The target is molybdenum cofactor biosynthesis protein MoaD from Desulfurella.

Target sequence: MIIRFYSTLREKVGKSVEINKDQVDIKSLIELLGIKDYIVDNNNLVIGTMILVNGKNILHINGLGTIVKNNDSVDFFPPAAGG

Starting nanobody, numbered sequentially along the chain: EVQLVESGGGLVQAGGFLRLSCELRGSISSSYMTAWFRQAPGKEREFVAGMLDATITEEFVKGRFTISRDNAKSTVYLQMSSLKPEDTAIYFCARGKNYLRLKTKDGSVYWGRGTQVTVSS

Computed backbone of the complex, before any changes:
Amino acid sequence: MIIRFYSTLREKVGKSVEINKDQVDIKSLIELLGIKDYIVDNNNLVIGTMILVNGKNILHINGLGTIVKNNDSVDFFPPAAGG
Amino acid sequence: EVQLVESGGGLVQAGGFLRLSCELRGSISSSYMTAWFRQAPGKEREFVAGMLDATITEEFVKGRFTISRDNAKSTVYLQMSSLKPEDTAIYFCARGKNYLRLKTKDGSVYWGRGTQVTVSS
Repeated sequence: MIIRFYSTLREKVGKSVEINKDQVDIKSLIELLGIKDYIVDNNNLVIGTMILVNGKNILHINGLGTIVKNNDSVDFFPPAAGG
Repeated sequence: EVQLVESGGGLVQAGGFLRLSCELRGSISSSYMTAWFRQAPGKEREFVAGMLDATITEEFVKGRFTISRDNAKSTVYLQMSSLKPEDTAIYFCARGKNYLRLKTKDGSVYWGRGTQVTVSS
């Protein structure tokens, strides 16, 4: 799977990485990447966070339980800075 | 208590291949990622690939480098193919909590001493 990072995440971890695993849910992927503190609060997405799987927002699939397969792409958009 | 011992570096011609080994000695937590970094002359160490339950690979080595492990030997490998002169660097084995901690070198990151890879044109 190809993982892309945007905004402040891109500055910390770069543009993208390739992850090889048959499948993984978004929650586990966030923990593997170590980005939980930027986009999750109290087991919910921080307001303004957008996570896309193959261009579709995970809130329209299964939220943090959304399954990602090895040929999928994932885009992480953290909350915008400021007000 | 954890030691990281790299081996397998050397001189190789462009287009060639090498397999680097990182032996993990001591008490090894299953929750920590093992990764390979490299440092070219005059540059900072950069993350190349890491492995925990999944493998993570940087785009600049996509399709050329593969990370794997042999749990019976407590060893993590970096199989390097289609080597280019730009891959010339000291390659370091490292251990840290997750991708972000390793990538940013934040928190407790444990390093091996490194192994030299030189790719001649």

All structures and binding outcomes described here were predicted by computer, and none was measured.

The first mutant combined N98Y and Y99W in the binder's CDR3 loop, and by the score it was far inferior to the starting design, which served as the baseline. N98 had rested against the target's G34. Y99 had done much more, packing against the target's V13, V17 and L33, hydrogen bonding to the backbone of V13, and forming a backbone-to-backbone hydrogen bond with L32. With both mutations in place, the prediction found no reliable way to seat the binder. Two enlarged side chains in a row may have crowded the site, and tryptophan also lacks the tyrosine hydroxyl, but the two effects could not be separated.

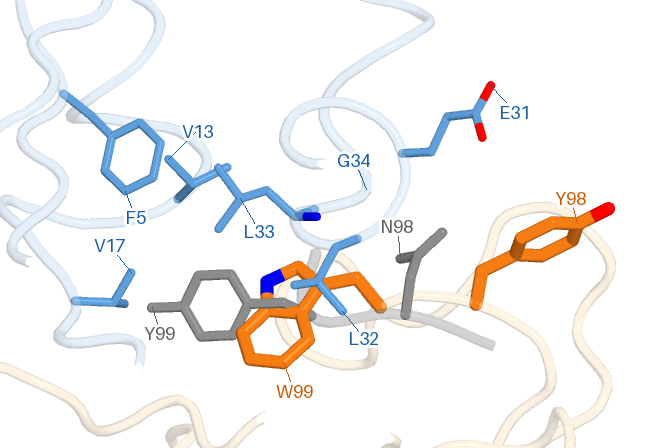
Binder mutations N98Y and Y99W near target V13, V17, L32, L33 and G34, with old side chains in gray, new ones in orange and target residues in blue. In every panel, a dashed line is a polar contact in that particular model; the description keeps to bonds found in a majority of the models.

Pairing E59M in CDR2 with N98I in CDR3 gave a far inferior score. The binder's E59 had only grazed the target's S16, while N98 lay against G34, and the mutant had no dependable docked position. Both mutations traded a polar side chain for a hydrophobic one. Isoleucine also branches close to the backbone, which might have disturbed the loop, although these light contacts did little to explain so large a drop.

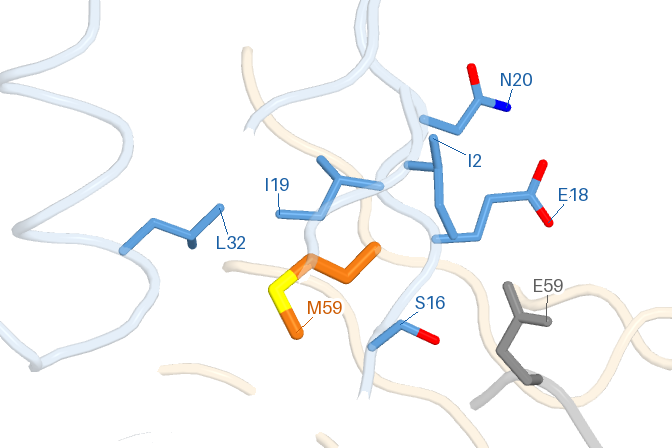
E59M laid onto the baseline pose, with target I2, S16, E18 and N20.

E58D, in CDR2, scored about level with the baseline and was not kept. The binder's glutamate had brushed S16 and V17 on a target strand. Aspartate, with the same charge and one carbon less, made no lasting contact, and elsewhere the binder's L100 lost its packing against the target's Y38. Neither contact seemed to matter much.

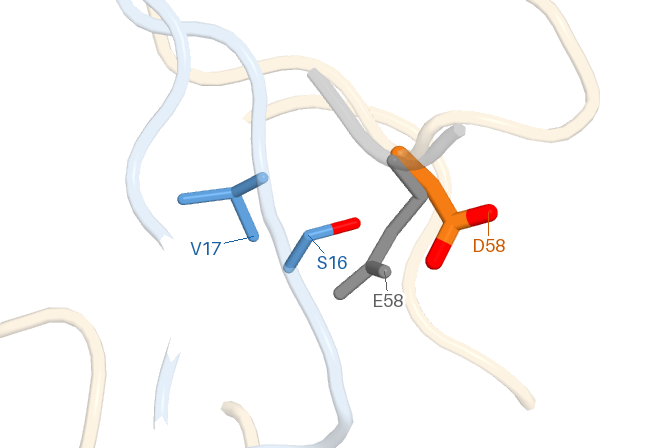
E58D beside target S16 and V17.

The mutant carrying L52F in CDR2 and T104W in CDR3 was inferior by the score. The binder's L52 had packed against L32 on a target helix, whereas the larger phenylalanine hardly reached it. At binder position 104, threonine had only skimmed the target's K12, and tryptophan both packed against that residue and hydrogen bonded to its backbone. Meanwhile, the binder's Y99 lost its hydrogen bond to the target's V13. The new contacts at K12 apparently did not make up for what was disturbed.

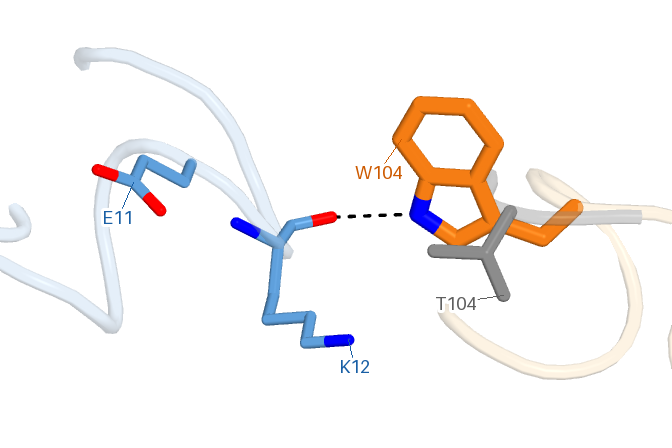
T104W beside target E11 and K12.

Two neighboring CDR2 mutations, I56D and T57R, left the design far inferior by the score. The binder's I56 had sat against a hydrophobic patch made of the target's V17, I19 and L32. T57 had paired its backbone with that of the target's E18, much as adjacent strands do in a sheet. No convincing complex emerged for the mutant. Aspartate at 56 was a plausible cause, since burying a charge among hydrocarbon side chains strips away its water and offers no partner in return, but the arginine could have contributed too.

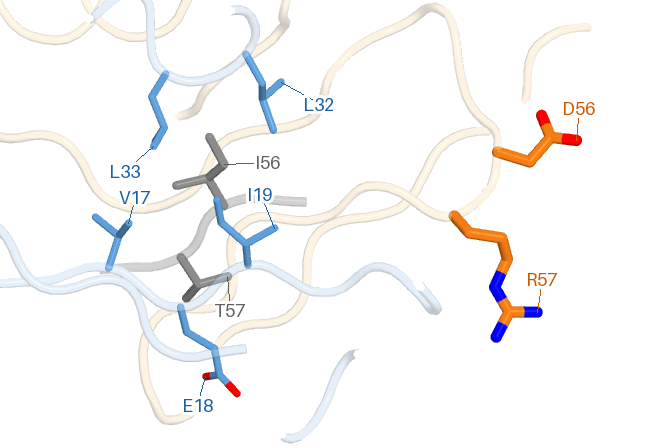
I56D and T57R laid onto the baseline pose, with target V17, E18, I19, L32 and L33.

I56V together with Y99H also scored far below the baseline. These looked like mild substitutions, yet the binder no longer settled into a credible pose. Valine is one carbon smaller than the isoleucine that had touched the target's V17, I19 and L32. Histidine is shorter and more polar than the tyrosine that had covered V13, V17 and L33. The pair may have weakened the hydrophobic contact of both loops at once.

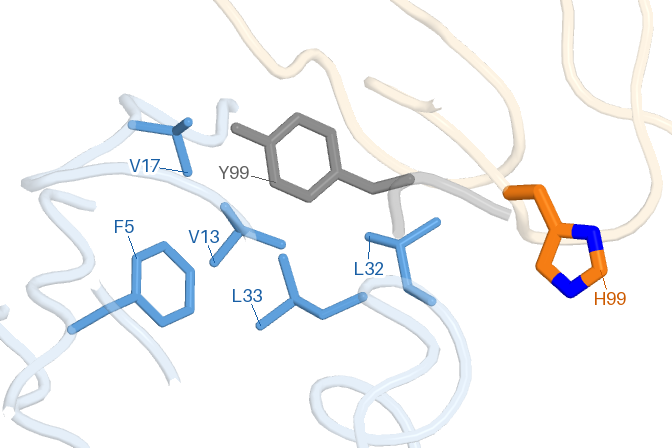
Y99H laid onto the baseline pose, with target F5, V13, V17, L32 and L33.

With A54R in CDR2 and L100H in CDR3, the score was far inferior. The binder's A54 had packed against the target's K21. L100 had packed against V13, G34 and Y38 while its backbone hydrogen bonded to that of L33. The mutant's placement was too uncertain to assign contacts. Arginine would have brought a positive charge next to a lysine, and histidine a polar ring into a largely nonpolar contact, so either could have been responsible.

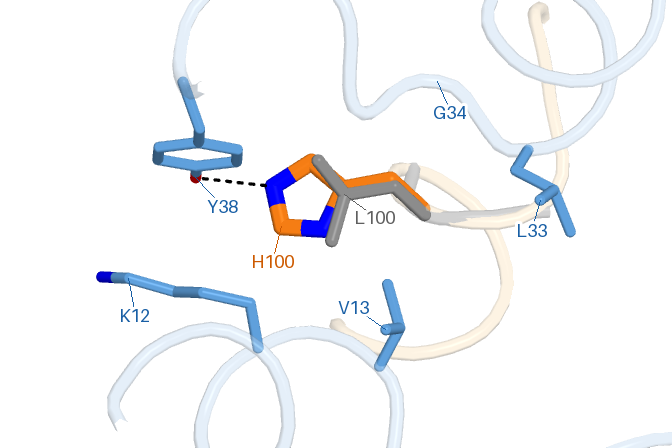
L100H near target K12, V13, L33, G34 and Y38.

Y99I, made alone, was far inferior to the baseline by the score. The binder lost its well-defined pose, and this time the loss could be pinned on one position. Isoleucine is hydrophobic, which ought to have suited the target's V13, V17 and L33, so greasiness alone was evidently not enough. Its branch at the first side-chain carbon may have fitted poorly, or strained the backbone that hydrogen bonded to the target's L32.

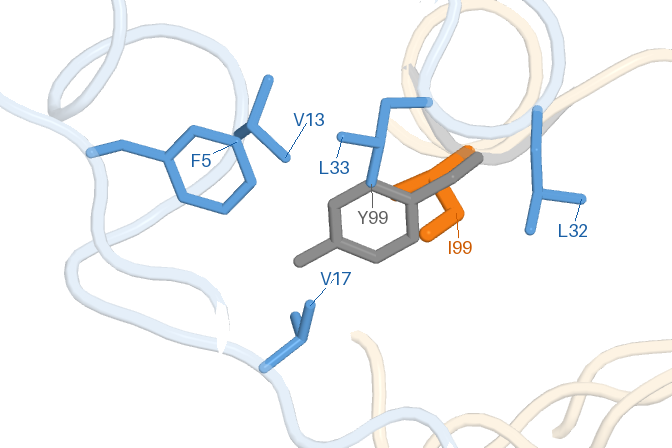
Y99I among target F5, V13, V17, L32 and L33.

The score for T104W on its own was far inferior. The binder's small threonine had made only glancing contact with the target's K12, and with tryptophan there, no trustworthy pose was found. The same mutation had done less harm alongside L52F, a difference the contacts did not explain. Neither version supported a bulky ring at this position.

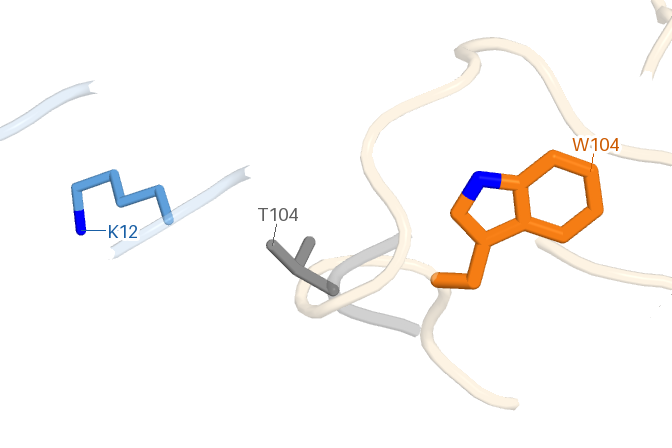
T104W laid onto the baseline pose, with target K12.

D53T in CDR2 plus Y99T in CDR3 produced a mutant that was far inferior by the score and could not be placed on the target with confidence. The binder's D53 had only just reached the target's K21, and threonine removed a negative charge near that lysine. At 99, threonine was much smaller than tyrosine and branched like isoleucine, so it probably covered the target's hydrophobic surface poorly. The share of each mutation remained unknown.

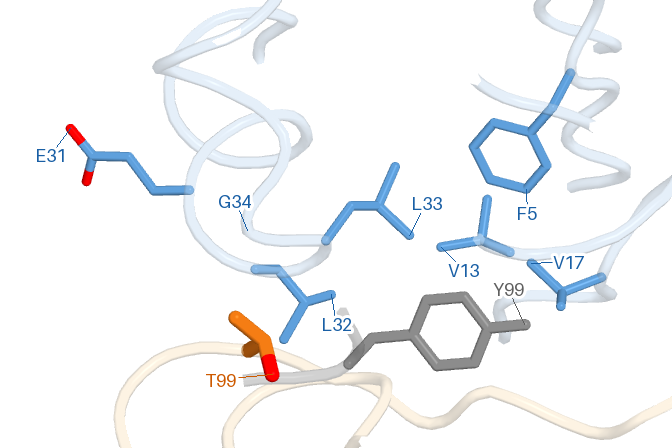
Y99T laid onto the baseline pose, with target F5, V13, V17, L32, L33 and G34.

Y32E in CDR1, combined with Y99L, was superior by the score, and both mutations entered the baseline. Binder position 32 had no persistent contact with the target before or after. L99 gave up the tyrosine's packing and hydrogen bond at the target's V13, but still packed against V17 and L33 and kept the backbone bond to L32. Other binder residues gained contacts: K103 hydrogen bonded to the backbone of V13, L100 packed against K12, and E59 against I2.

Leucine has the same atoms as isoleucine but branches one carbon farther out, which may have let it fit where isoleucine did not. Still, Y99L was never tried alone, and an indirect benefit from Y32E could not be excluded.

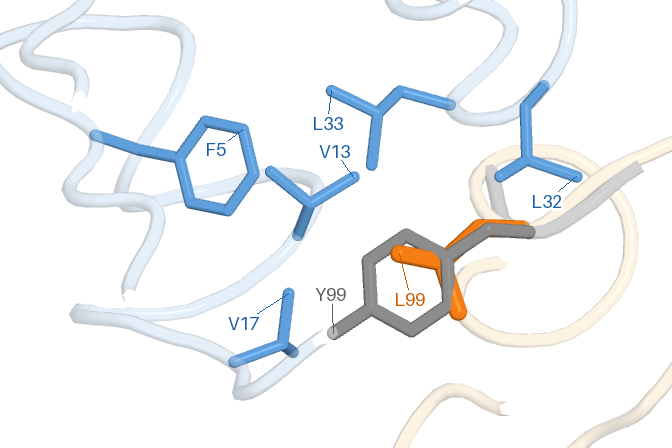
Y99L among target F5, V13, V17, L32 and L33.

Against this new baseline, the CDR2 pair L52I and I56E scored as far inferior. The binder's L52 had touched the target's L32, and I56 had touched V17, I19 and L32. The mutant yielded no reliable binding geometry. As with the earlier aspartate, an acid at 56 probably clashed chemically with the hydrophobic patch, though the altered shape at 52 may have added to the cost.

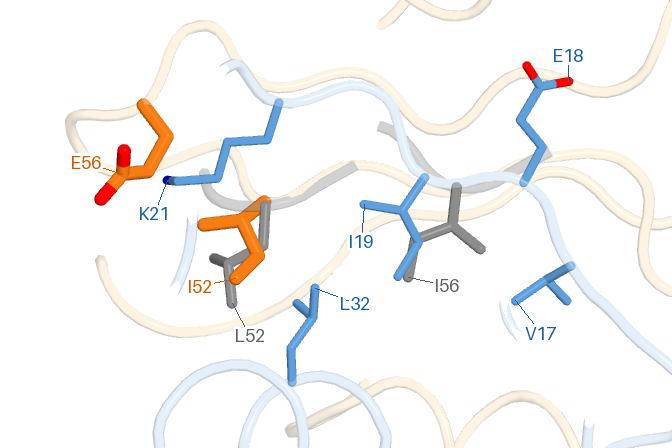
L52I and I56E laid onto the baseline pose, with target V17, E18, I19, K21 and L32.

A single CDR2 mutation, T57Y, proved superior by the score and was carried forward. Tyrosine kept the backbone hydrogen bond that threonine had made with the target's E18. The binder actually lost contacts elsewhere, as E59 let go of the target's I2 and S16, and K62 no longer packed against E18. The contacts therefore did not account for the gain. Tyrosine is comfortable in extended strands and might have supported the backbone pairing, but so is threonine, which left the reason open.

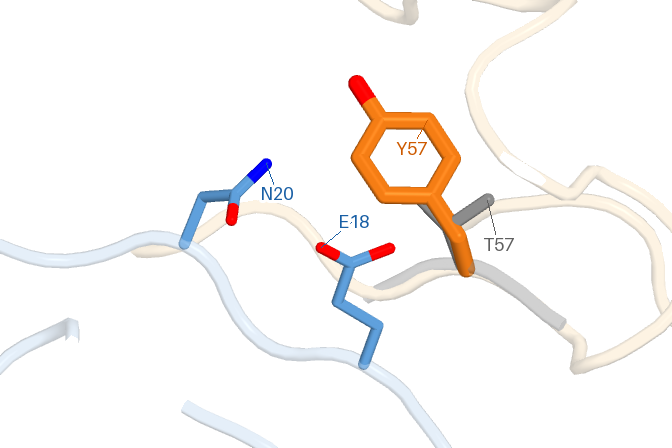
T57Y beside target E18 and N20.

Adding M33I in CDR1 and A54L in CDR2 gave a superior score, and this mutant became the baseline. The binder's I33 packed against the target's L32, as methionine had. Where A54 had reached only the target's K21, leucine reached I19 and L32 as well. The binder's T55 gained a further hydrogen bond to the target's N20, while L52 lost its packing against L32. Wider coverage of the hydrophobic patch by L54 was an appealing explanation, although the stiffer isoleucine at 33 may also have helped.

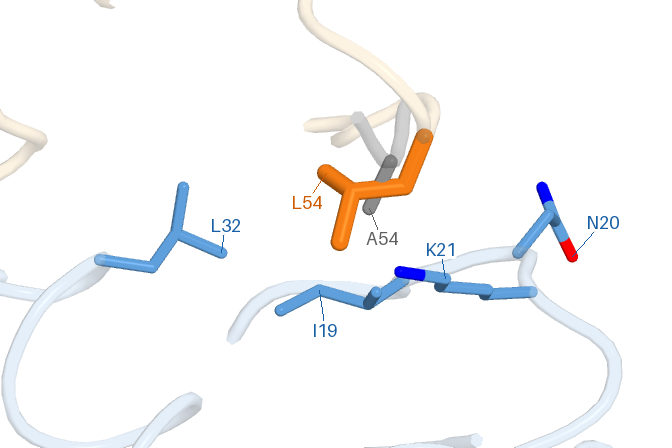
A54L near target I19, N20, K21 and L32.

I56L with L100F was inferior by the score and was not retained. Leucine at binder position 56 still packed against the target's V17 and I19 but no longer against L32. Phenylalanine at 100 preserved the contacts with K12, V13 and G34 and the backbone bond to L33, and it reached Y38, which L100 no longer did in this baseline. Losing L32 may have mattered more than gaining Y38, or the ring itself may have been an awkward fit.

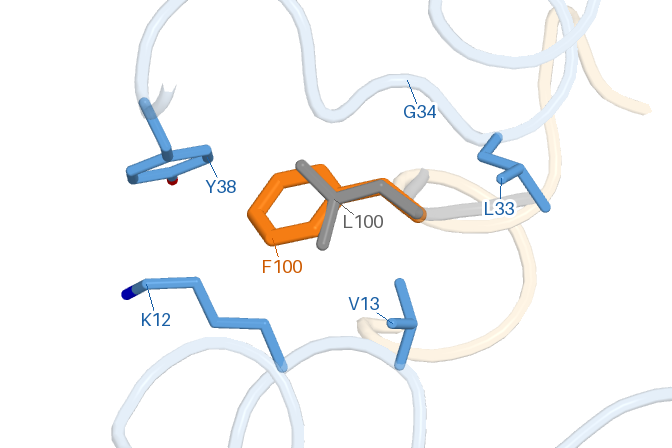
L100F near target K12, V13, L33, G34 and Y38.

I33P in CDR1 was far inferior by the score. The binder's isoleucine had packed against the target's L32, and with proline the complex had no well-determined pose. Methionine and isoleucine had both been accommodated here. Proline is shorter, restricts the backbone and lacks an amide hydrogen, so it may have distorted the binder's local structure as well as weakening the contact.

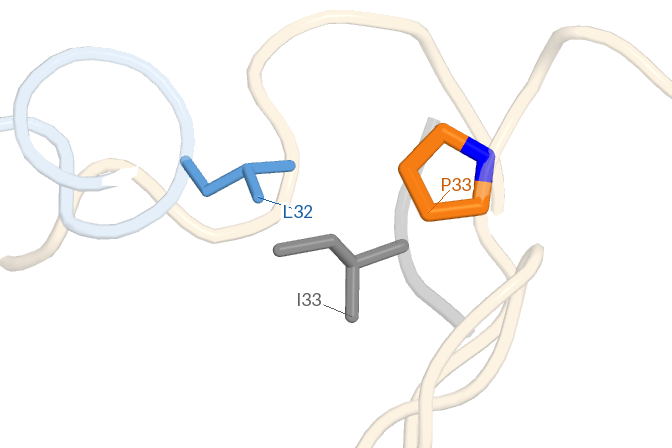
I33P beside target L32.

The best design overall carried Y32E, M33I, A54L, T57Y and Y99L. It was far superior to the starting nanobody by the score, and its interface was predicted with confidence.

Final sequence: EVQLVESGGGLVQAGGFLRLSCELRGSISSSEITAWFRQAPGKEREFVAGMLDLTIYEEFVKGRFTISRDNAKSTVYLQMSSLKPEDTAIYFCARGKNLLRLKTKDGSVYWGRGTQVTVSS

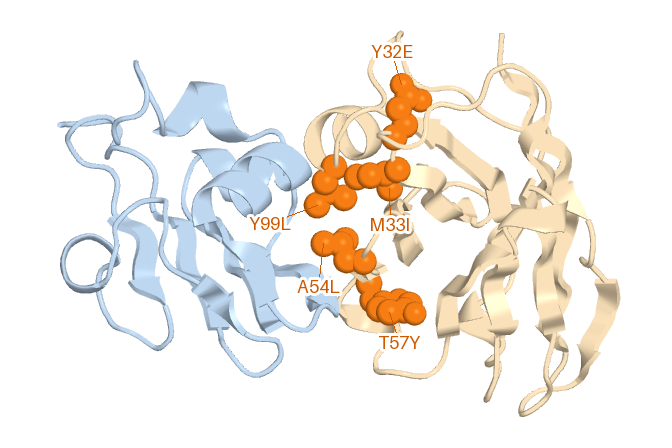
The whole final complex, with the target in pale blue, the binder in pale orange and the side chains that differ from the start as orange spheres.

For this target, the predictions favored well-fitted aliphatic side chains on the hydrophobic surface formed by its V13, V17, I19, L32 and L33. On the binder, that meant isoleucine at 33, leucine at 54 and isoleucine at 56 gathered around the target's L32, with leucine at 99 against V17 and L33 and leucine at 100 against K12, V13 and G34. Shape appeared to matter as much as hydrophobicity: every mutant that replaced I56 or L100 scored lower, though each carried a second mutation.

Backbone hydrogen bonds held both loops in the favored model. Binder T55 and Y57 paired with the target's N20 and E18, tyrosine being preferred to threonine at 57, while L99 and L100 paired with L32 and L33. Around the edges, binder D53 formed a salt bridge with the target's K21, K103 hydrogen bonded to the backbone of V13, and N98 rested on G34.

The predictions argued most directly against isoleucine at binder position 99, tryptophan at 104 and proline at 33. Paired mutations also suggested avoiding acids at 56, arginine at 54, histidine at 100, large hydrophobic residues at 98, and tryptophan, histidine or threonine at 99. New contacts with the target's K12 or Y38 did not guarantee better predicted binding, and the favored designs were those that kept the hydrophobic center covered and the backbone pairing intact.